# Redesigning a minibinder against a bacterial core-binding domain protein

The target was a bacterial core-binding (CB) domain-containing protein.

Target sequence: MYKFYDEVQELIDELQQTYGIKKSSLVFYKGRINKFFNDYMSQEYKDKPLNAITYYDINTFINKLPFGDAEKLNHYNSLKRFFDYTYLKKLTPELMSQVTRPEYQRPPKKILSDEEYDKLRDFIVCRDNNIKERLILGLFLFTGLSRMYIGAIVNSQFIYDRGVYKLMILQEGEVVLPLKAELQLIVHEYINSLTDDDNLKKVVPYDQNYISTYIGRLTTQILGKKHNPTTLSSTFIRKALSNGNYVWEVSKLTLESIVTIEKHVINSEDIFNRQTSILNRF

Starting binder sequence: DEIFDLAEYLLNDKGYSFYSAMSKVRDAIAKLRPDIDVEEAFKGFYEMDNYDDAYDFLDELEDSKDELLRKIAKLFLKALDKEVEEDLQ

Here is the predicted structure of the unmutated complex.
């Protein structure tokens, strides 16, 4: 345990509250920040106070990581958020403008092919198929929500209002989301099949590990190829963006950060032609 | 098996988070099992930012041809379920 550990943890907690870092991401930010302090600074500079840390310390740490450029970039981003905050709090000088950002271009997220999407959609809308299988696949494919939100939905979170069902998500302060038409029919059928005491039961009654197994088994049976729940949600996001919707609109609909949605944007490498096109449209 | 015992120790006795324990296990694999291509096997670990990514990584690791990696994946899947349940209740 490094001498200033409690101070660093308190600052991470303040940073989380100040910038609204999602709980599902917080442990990764903490892990990367603690690797810098516990695994590097404590070994190299024993008891070096926060205000004595230099940009050279940060550069050297990142360059010495034995990992590929993707992980170096993740450490850079985590440390940038942390040290920009310590600068705002006047606990350190401004450090991160002198730290070299690792160059890494993330590969696009995996999605379903158009043929796979159509096959899965046909399965989901077919009333002859098992209602629970249709509902669970439909939640992933037609909402774009993280498995962390979907795995927590209870039956009473489907709100009937003015002839349609809406989905309330509790983790974000009771956000109410519309549902695609395909889900409306399934939700109507599902809710009508419930008994009086089912309101607090989970729609997806599985732990997260089994959700992966369940989706993997179904996609193998239906498509001939195993897919993860994230692939289904990513397909939704990619389709929404491809239809010309703005990143912030898709962010609000899926309750994902703008940064996360931006990972699904397919960029043309010809920036000049894109800029010329923008200029010619008005 | 030294690496698997380390993973159990970090998760069960020291109470390390999924990320912190896996990071130390990756380092141990790189040192003690140089026959394993950790850059390829841990590709998903290097790119993950949230629990969704962590499950994706572990699902792929569980399909590895290497028995140690499969055992580690199964151990970490159990630990991750517990961490997620405690953290996101």
């Amino acid at each position: 345990m490094y001498k200033f550990y409690d101070e660093v943890q308190e600052l991470i907690d303040e940073l989380q509250q100040t910038y609204g870092i999602k709980k599902s991401s917080l442990v990764f930010y903490k892990g990367r920040i603690n690797k810098f302090f516990n695994d590097y600074m404590s070994q190299e500079y024993k008891d070096k106070p926060l205000n004595a840390i230099t940009y050279y310390d940060i550069n050297t740490f990142i360059n010495k990581l034995p990992f590929g450029d993707a992980e170096k970039l993740n450490h850079y981003n985590s440390l940038k958020r942390f040290f920009d905050y310590t600068y705002l709090k006047k606990l350190t000088p401004e450090l991160m403008s002198q730290v070299t950002r690792p160059e890494y271009q993330r590969p696009p997220k995996k999605i379903l092919s158009d043929e796979e999407y159509d096959k899965l959609r046909d399965f989901i809308v077919c009333r002859d198929n098992n209602i629970k299988e249709r509902l669970i696949l439909g939640l992933f494919l037609f909402t774009g929500l993280s498995r962390m939100y979907i795995g927590a939905i209870v039956n009473s979170q489907f709100i009937y209002d003015r002839g349609v069902y809406k989905l309330m998500i509790l983790q974000e302060g009771e956000v109410v989301l519309p549902l695609k038409a395909e889900l409306q029919l399934i939700v109507h059928e599902y809710i009508n099949s419930l008994t009086d005491d089912d309101n607090l039961k989970k729609v997806v009654p599985y732990d997260q590990n089994y959700i992966s197994t369940y989706i993997g088994r179904l996609t193998t049976q239906i498509l001939g190829k195993k897919h993860n729940p994230t692939t289904l949600s990513s397909t939704f996001i990619r389709k929404a963006l491809s239809n010309g919707n703005y990143v912030w609109e898709v962010s609000k609909l899926t309750l994902e950060s703008i940064v996360t949605i931006e990972k699904h944007v397919i960029n043309s490498e010809d920036i000049f032609n894109r800029q010329t096109s923008i200029l010619n449209r008005f | 098996d030294e690496i698997f015992d380390l993973a159990e120790y970090l998760l069960n006795d020291k109470g390390y988070s999924f990320y912190s324990a896996m990071s130390k296990v990756r380092d141990a694999i790189a040192k003690l099992r140089p026959d394993i291509d950790v850059e390829e096997a841990f590709k998903g670990f290097y790119e993950m930012d949230n629990y969704d990514d962590a499950y994706d990584f572990l699902d792929e690791l569980e399909d590895s041809k290497d028995e140690l990696l499969r055992k580690i994946a199964k151990l970490f899947l159990k630990a991750l379920d517990k961490e997620v349940e405690e953290d996101l209740q």

All structures here were modeled, and every effect on binding is a prediction that has not been tested experimentally.

## D56E and D59I

Together, D56E and D59I in the binder's fourth helix were predicted to be damaging. D56 had hydrogen-bonded to target T230, which the longer glutamate only grazed. I59 packed against target S212 and N228, but perhaps too weakly to offset that lost bond. The starting design remained the parent sequence.

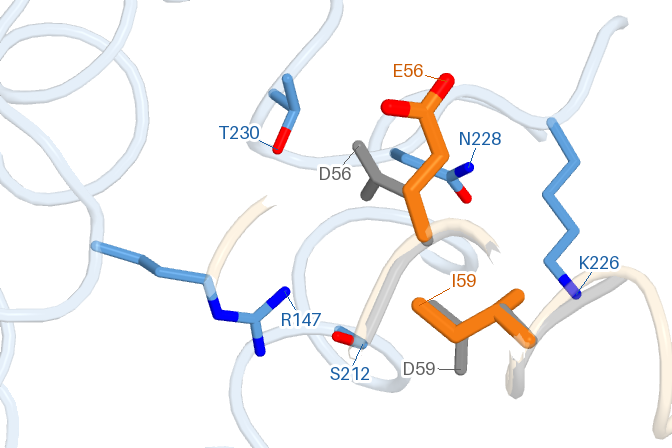
D56E and D59I near target S212, N228 and T230, with old side chains gray, new ones orange and target residues blue. In every panel, a dashed line is a polar contact in that particular model; only those that persist from model to model count as bonds in the text.

## D49E and Y51Q

The variant carrying D49E and Y51Q was also predicted to be damaging and was dropped. In the loop before helix 4, E49 kept a salt bridge to target K263 and traded one with R32 for R106. Q51 retained the backbone hydrogen bond to target S24 but lost tyrosine's packing against V27 and F28, a hydrophobic patch that probably suited a polar amide poorly.

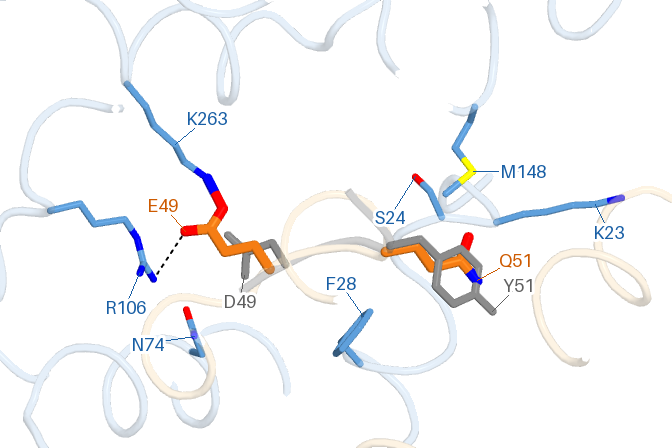
D49E and Y51Q beside target S24, F28, R106, M148 and K263.

## R26F and D53Q

Pairing R26F in helix 2 with D53Q in helix 4 was damaging in the prediction, so the parent sequence stood. Phenylalanine lay against target F67, as arginine had. Neutral Q53 could not maintain the salt bridge to target K109, a plausible cost, although neither replacement was tested alone.

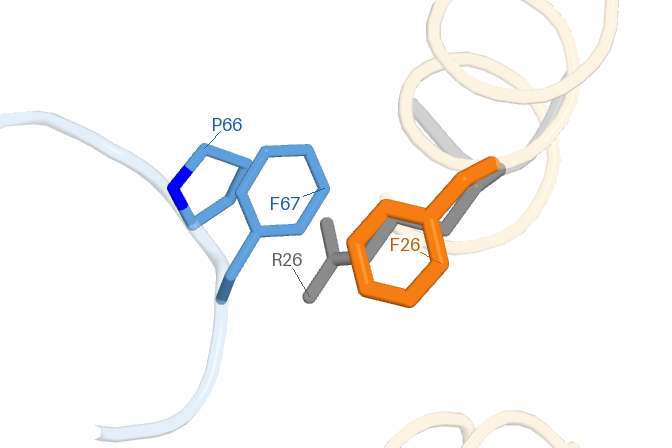
R26F next to target P66 and F67.

## M48F and D49S

The loop replacements M48F and D49S were predicted to be damaging and were not kept. Like methionine, F48 contacted target F28 and hydrogen-bonded to R32 through its backbone. S49 preserved the backbone bond to target S25 but gave up the salt bridges to R32 and K263. Either the bulkier ring or the change at position 49 could have been responsible.

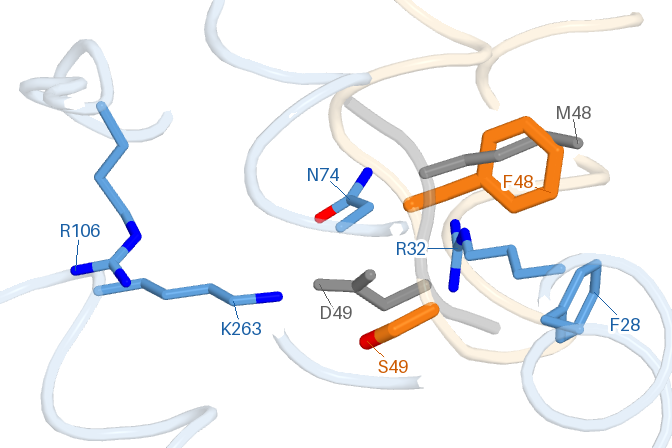
M48F and D49S among target F28, R32, R106 and K263.

## Y46F and M48F

Modeling rated Y46F with M48F as damaging, leaving the parent sequence unchanged. In helix 3, F46 still touched target E71 and held its backbone bond to N74, but no longer rested on F67. F48 again added no contact. Its presence in two unfavorable variants suggested, without proving, that a large ring fitted this loop position poorly.

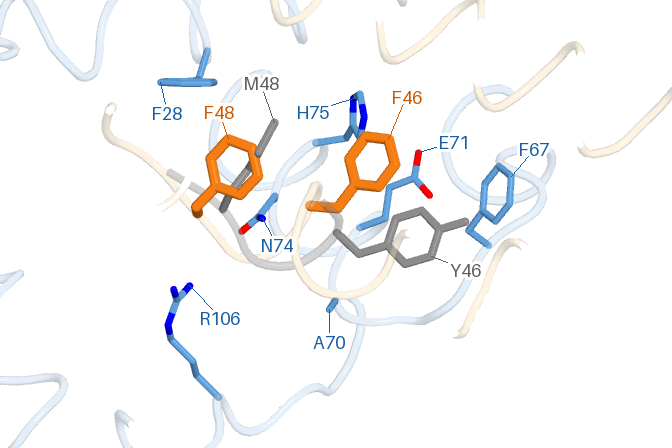
Y46F and M48F with target F28, F67, E71 and N74.

## E47K and D53N

E47K combined with D53N was predicted to be damaging and was discarded. In helix 3, E47 had hydrogen-bonded to target Y104 and leaned on P107, while binder D53 had paired with target K109. Neither new residue made a lasting contact. Removing two acids and adding a lysine probably matched this basic target loop poorly.

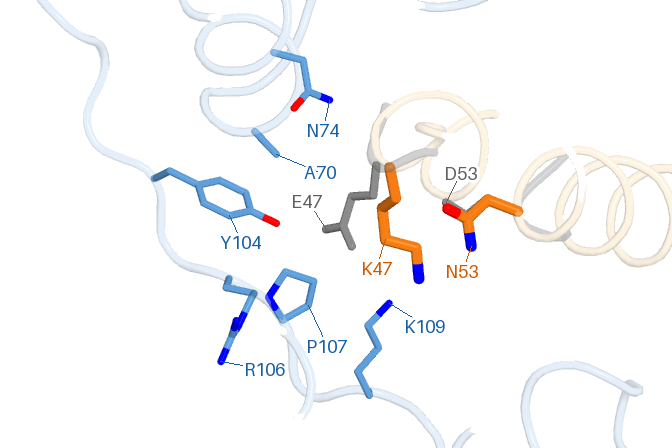
E47K and D53N near target Y104, R106, P107 and K109.

## E47A and D52E

E47A and D52E were predicted to be tolerated, with no clear change, so the parent sequence was retained. A47 lost the contacts with target Y104 and P107 but made a backbone bond to N74. In helix 4, E52 kept a hydrogen bond to target S146 and packed more broadly, while approaching the like-charged target E256. Gains and losses may have canceled.

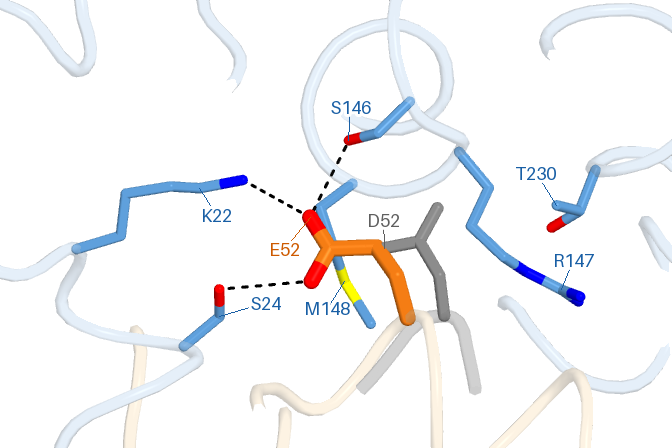
D52E beside target S146, R147 and M148.

## D49L and E60D

D49L with E60D was predicted to be advantageous and became the parent sequence. Leucine surrendered the salt bridges to target R32 and K263 and only brushed its surroundings, so those bridges appeared dispensable. Position 60, in helix 4, had no persistent target contact before or after.

The replaced residues' own contacts did not explain the gain. It may have been indirect: binder Y19 acquired a hydrogen bond to target H75, and binder R26 one to the backbone of target P66.

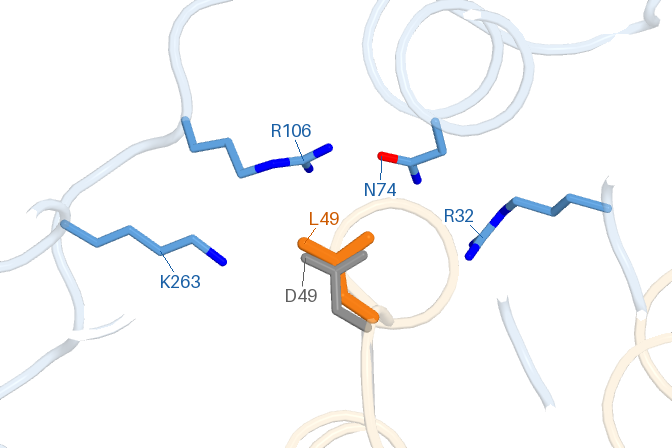
D49L amid target R32, N74, R106 and K263.

## L77G and E85K

In helix 5, L77G and E85K were advantageous in the model, and both were carried forward. Glycine lost most of leucine's contact with target N209, while K85 formed a salt bridge to target D207, which glutamate had not engaged. With binder D81 already near that acid, a positive charge plausibly eased repulsion, though the credit could not be separated from L77G.

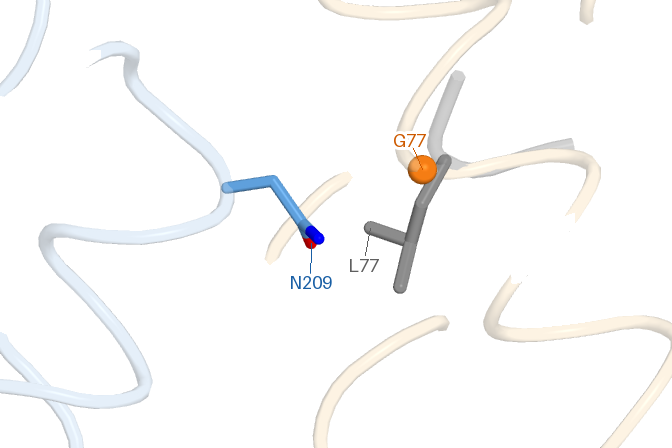
L77G next to target N209.

## Y55Q and E83M

The prediction for Y55Q with E83M was damaging, and neither was adopted. From helix 4, Y55 had spread across target R147, M148, Q208 and N209, whereas glutamine reached only R147 and N209. Binder D59 also lost its hydrogen bond to target N228. New packing of M83, in helix 5, against target V27 apparently did not compensate.

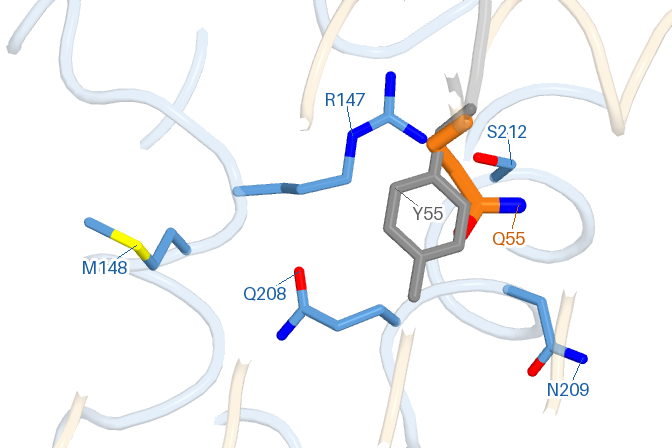
Y55Q facing target R147, M148, Q208 and N209.

## Y46S and M48A

Y46S and M48A were predicted to be advantageous, giving a new parent sequence. S46 left target F67 but nestled against A70 and E71, hydrogen-bonded to E71 and added a backbone bond to R32. A48 preserved methionine's contacts with target F28 and R32.

Smaller side chains may have let the binder settle closer: its R26 gained a salt bridge to target E71, and its A30 now met target F67. The benefit could be assigned only to the pair.

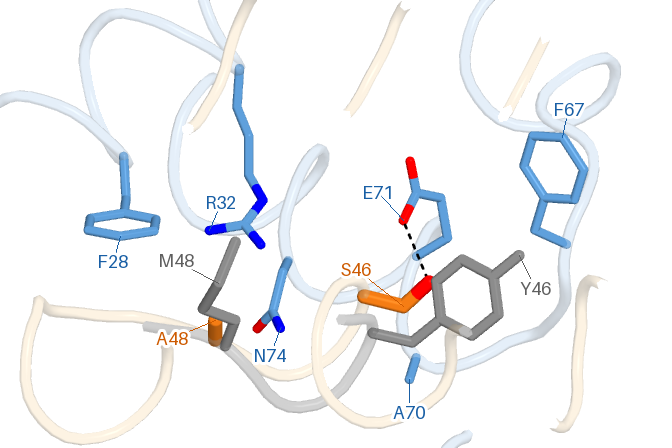
Y46S and M48A with target F28, R32, F67, A70 and E71.

## Y51F and Y55S

The variant with Y51F and Y55S was tolerated in the prediction, about level with the parent sequence, which stayed. F51 kept the contacts with target S24 and F28 and added V27 and M148, suggesting that the hydroxyl was unnecessary. S55 packed only against target R147. Either a ring at position 55 was not essential, or F51 made up for its loss.

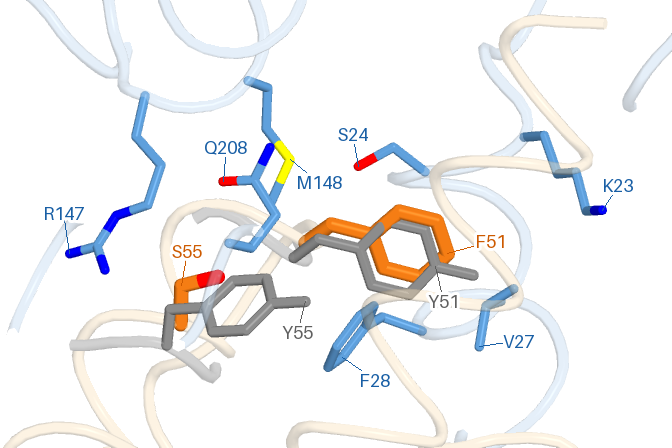
Y51F and Y55S near target S24, V27, F28, R147 and M148.

## A48M and Y51A

A48M and Y51A were predicted to be damaging and were set aside. Restoring methionine brought no additional contact at position 48. A51 kept the backbone bond to target S24 and touched M148 but, like Q51 earlier, lost target F28. The missing ring, the renewed bulk in the loop or both may have been to blame.

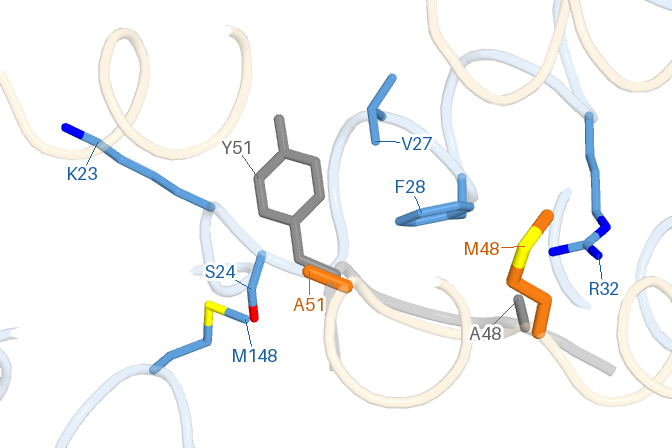
A48M and Y51A beside target S24, F28, R32 and M148.

## L49K and D63T

L49K with D63T was predicted to be tolerated, making little difference, and was not carried forward. K49 sat near the like-charged target K263, and T63 in helix 4 lost the salt bridge to target K226. Binder D52 gained a hydrogen bond to target S146, which may have compensated, or those charge interactions may simply have mattered little.

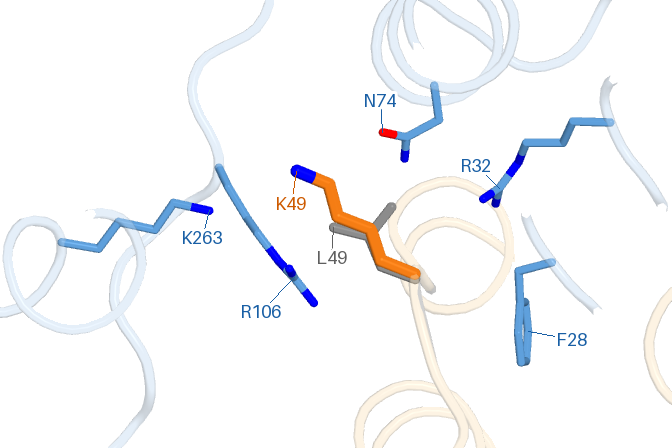
L49K among target R32, R106 and K263.

## The resulting design

The best design was the Y46S and M48A variant, which also carried D49L, E60D, L77G and E85K. It was predicted to be far better than the start, with a confidently modeled interface.

Final sequence: DEIFDLAEYLLNDKGYSFYSAMSKVRDAIAKLRPDIDVEEAFKGFSEALNYDDAYDFLDDLEDSKDELLRKIAKLFGKALDKEVKEDLQ

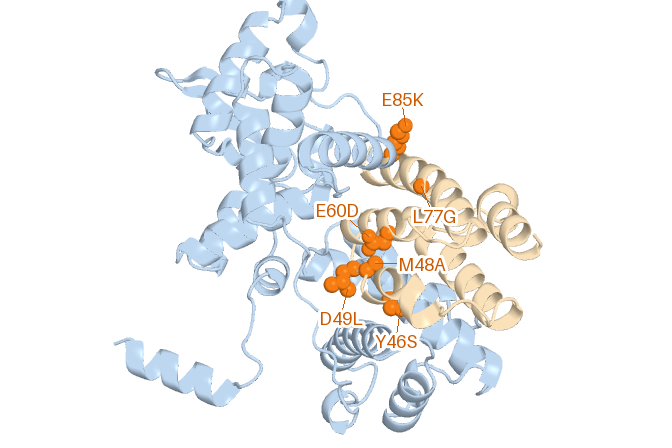
The whole final complex, with the target pale blue, the binder pale orange and side chains that differ from the start as orange spheres.

## What the target wants from a binder

The predictions favored hydrophobic cover for target F28, supplied by binder F18, Y19, A48, Y51 and A54, and for target F67, supplied by binder R26, A30, V38 and E39. Because replacements came in pairs, individual preferences remain inferences. On the binder, the models favored an aromatic ring at 51 and small residues at 46 and 48, where the backbone bonded to target R32 and N74. They also favored an acid at 53 for target K109, aspartate at 56 for target T230 and lysine at 85 for target D207. Binder Y55 packed broadly but was replaceable alongside F51, and positions 49 and 63 did not appear to need salt bridges.

The predictions argued against phenylalanine at 48, losing the ring at 51, and making the binder more positive opposite the target's R106–K109 loop.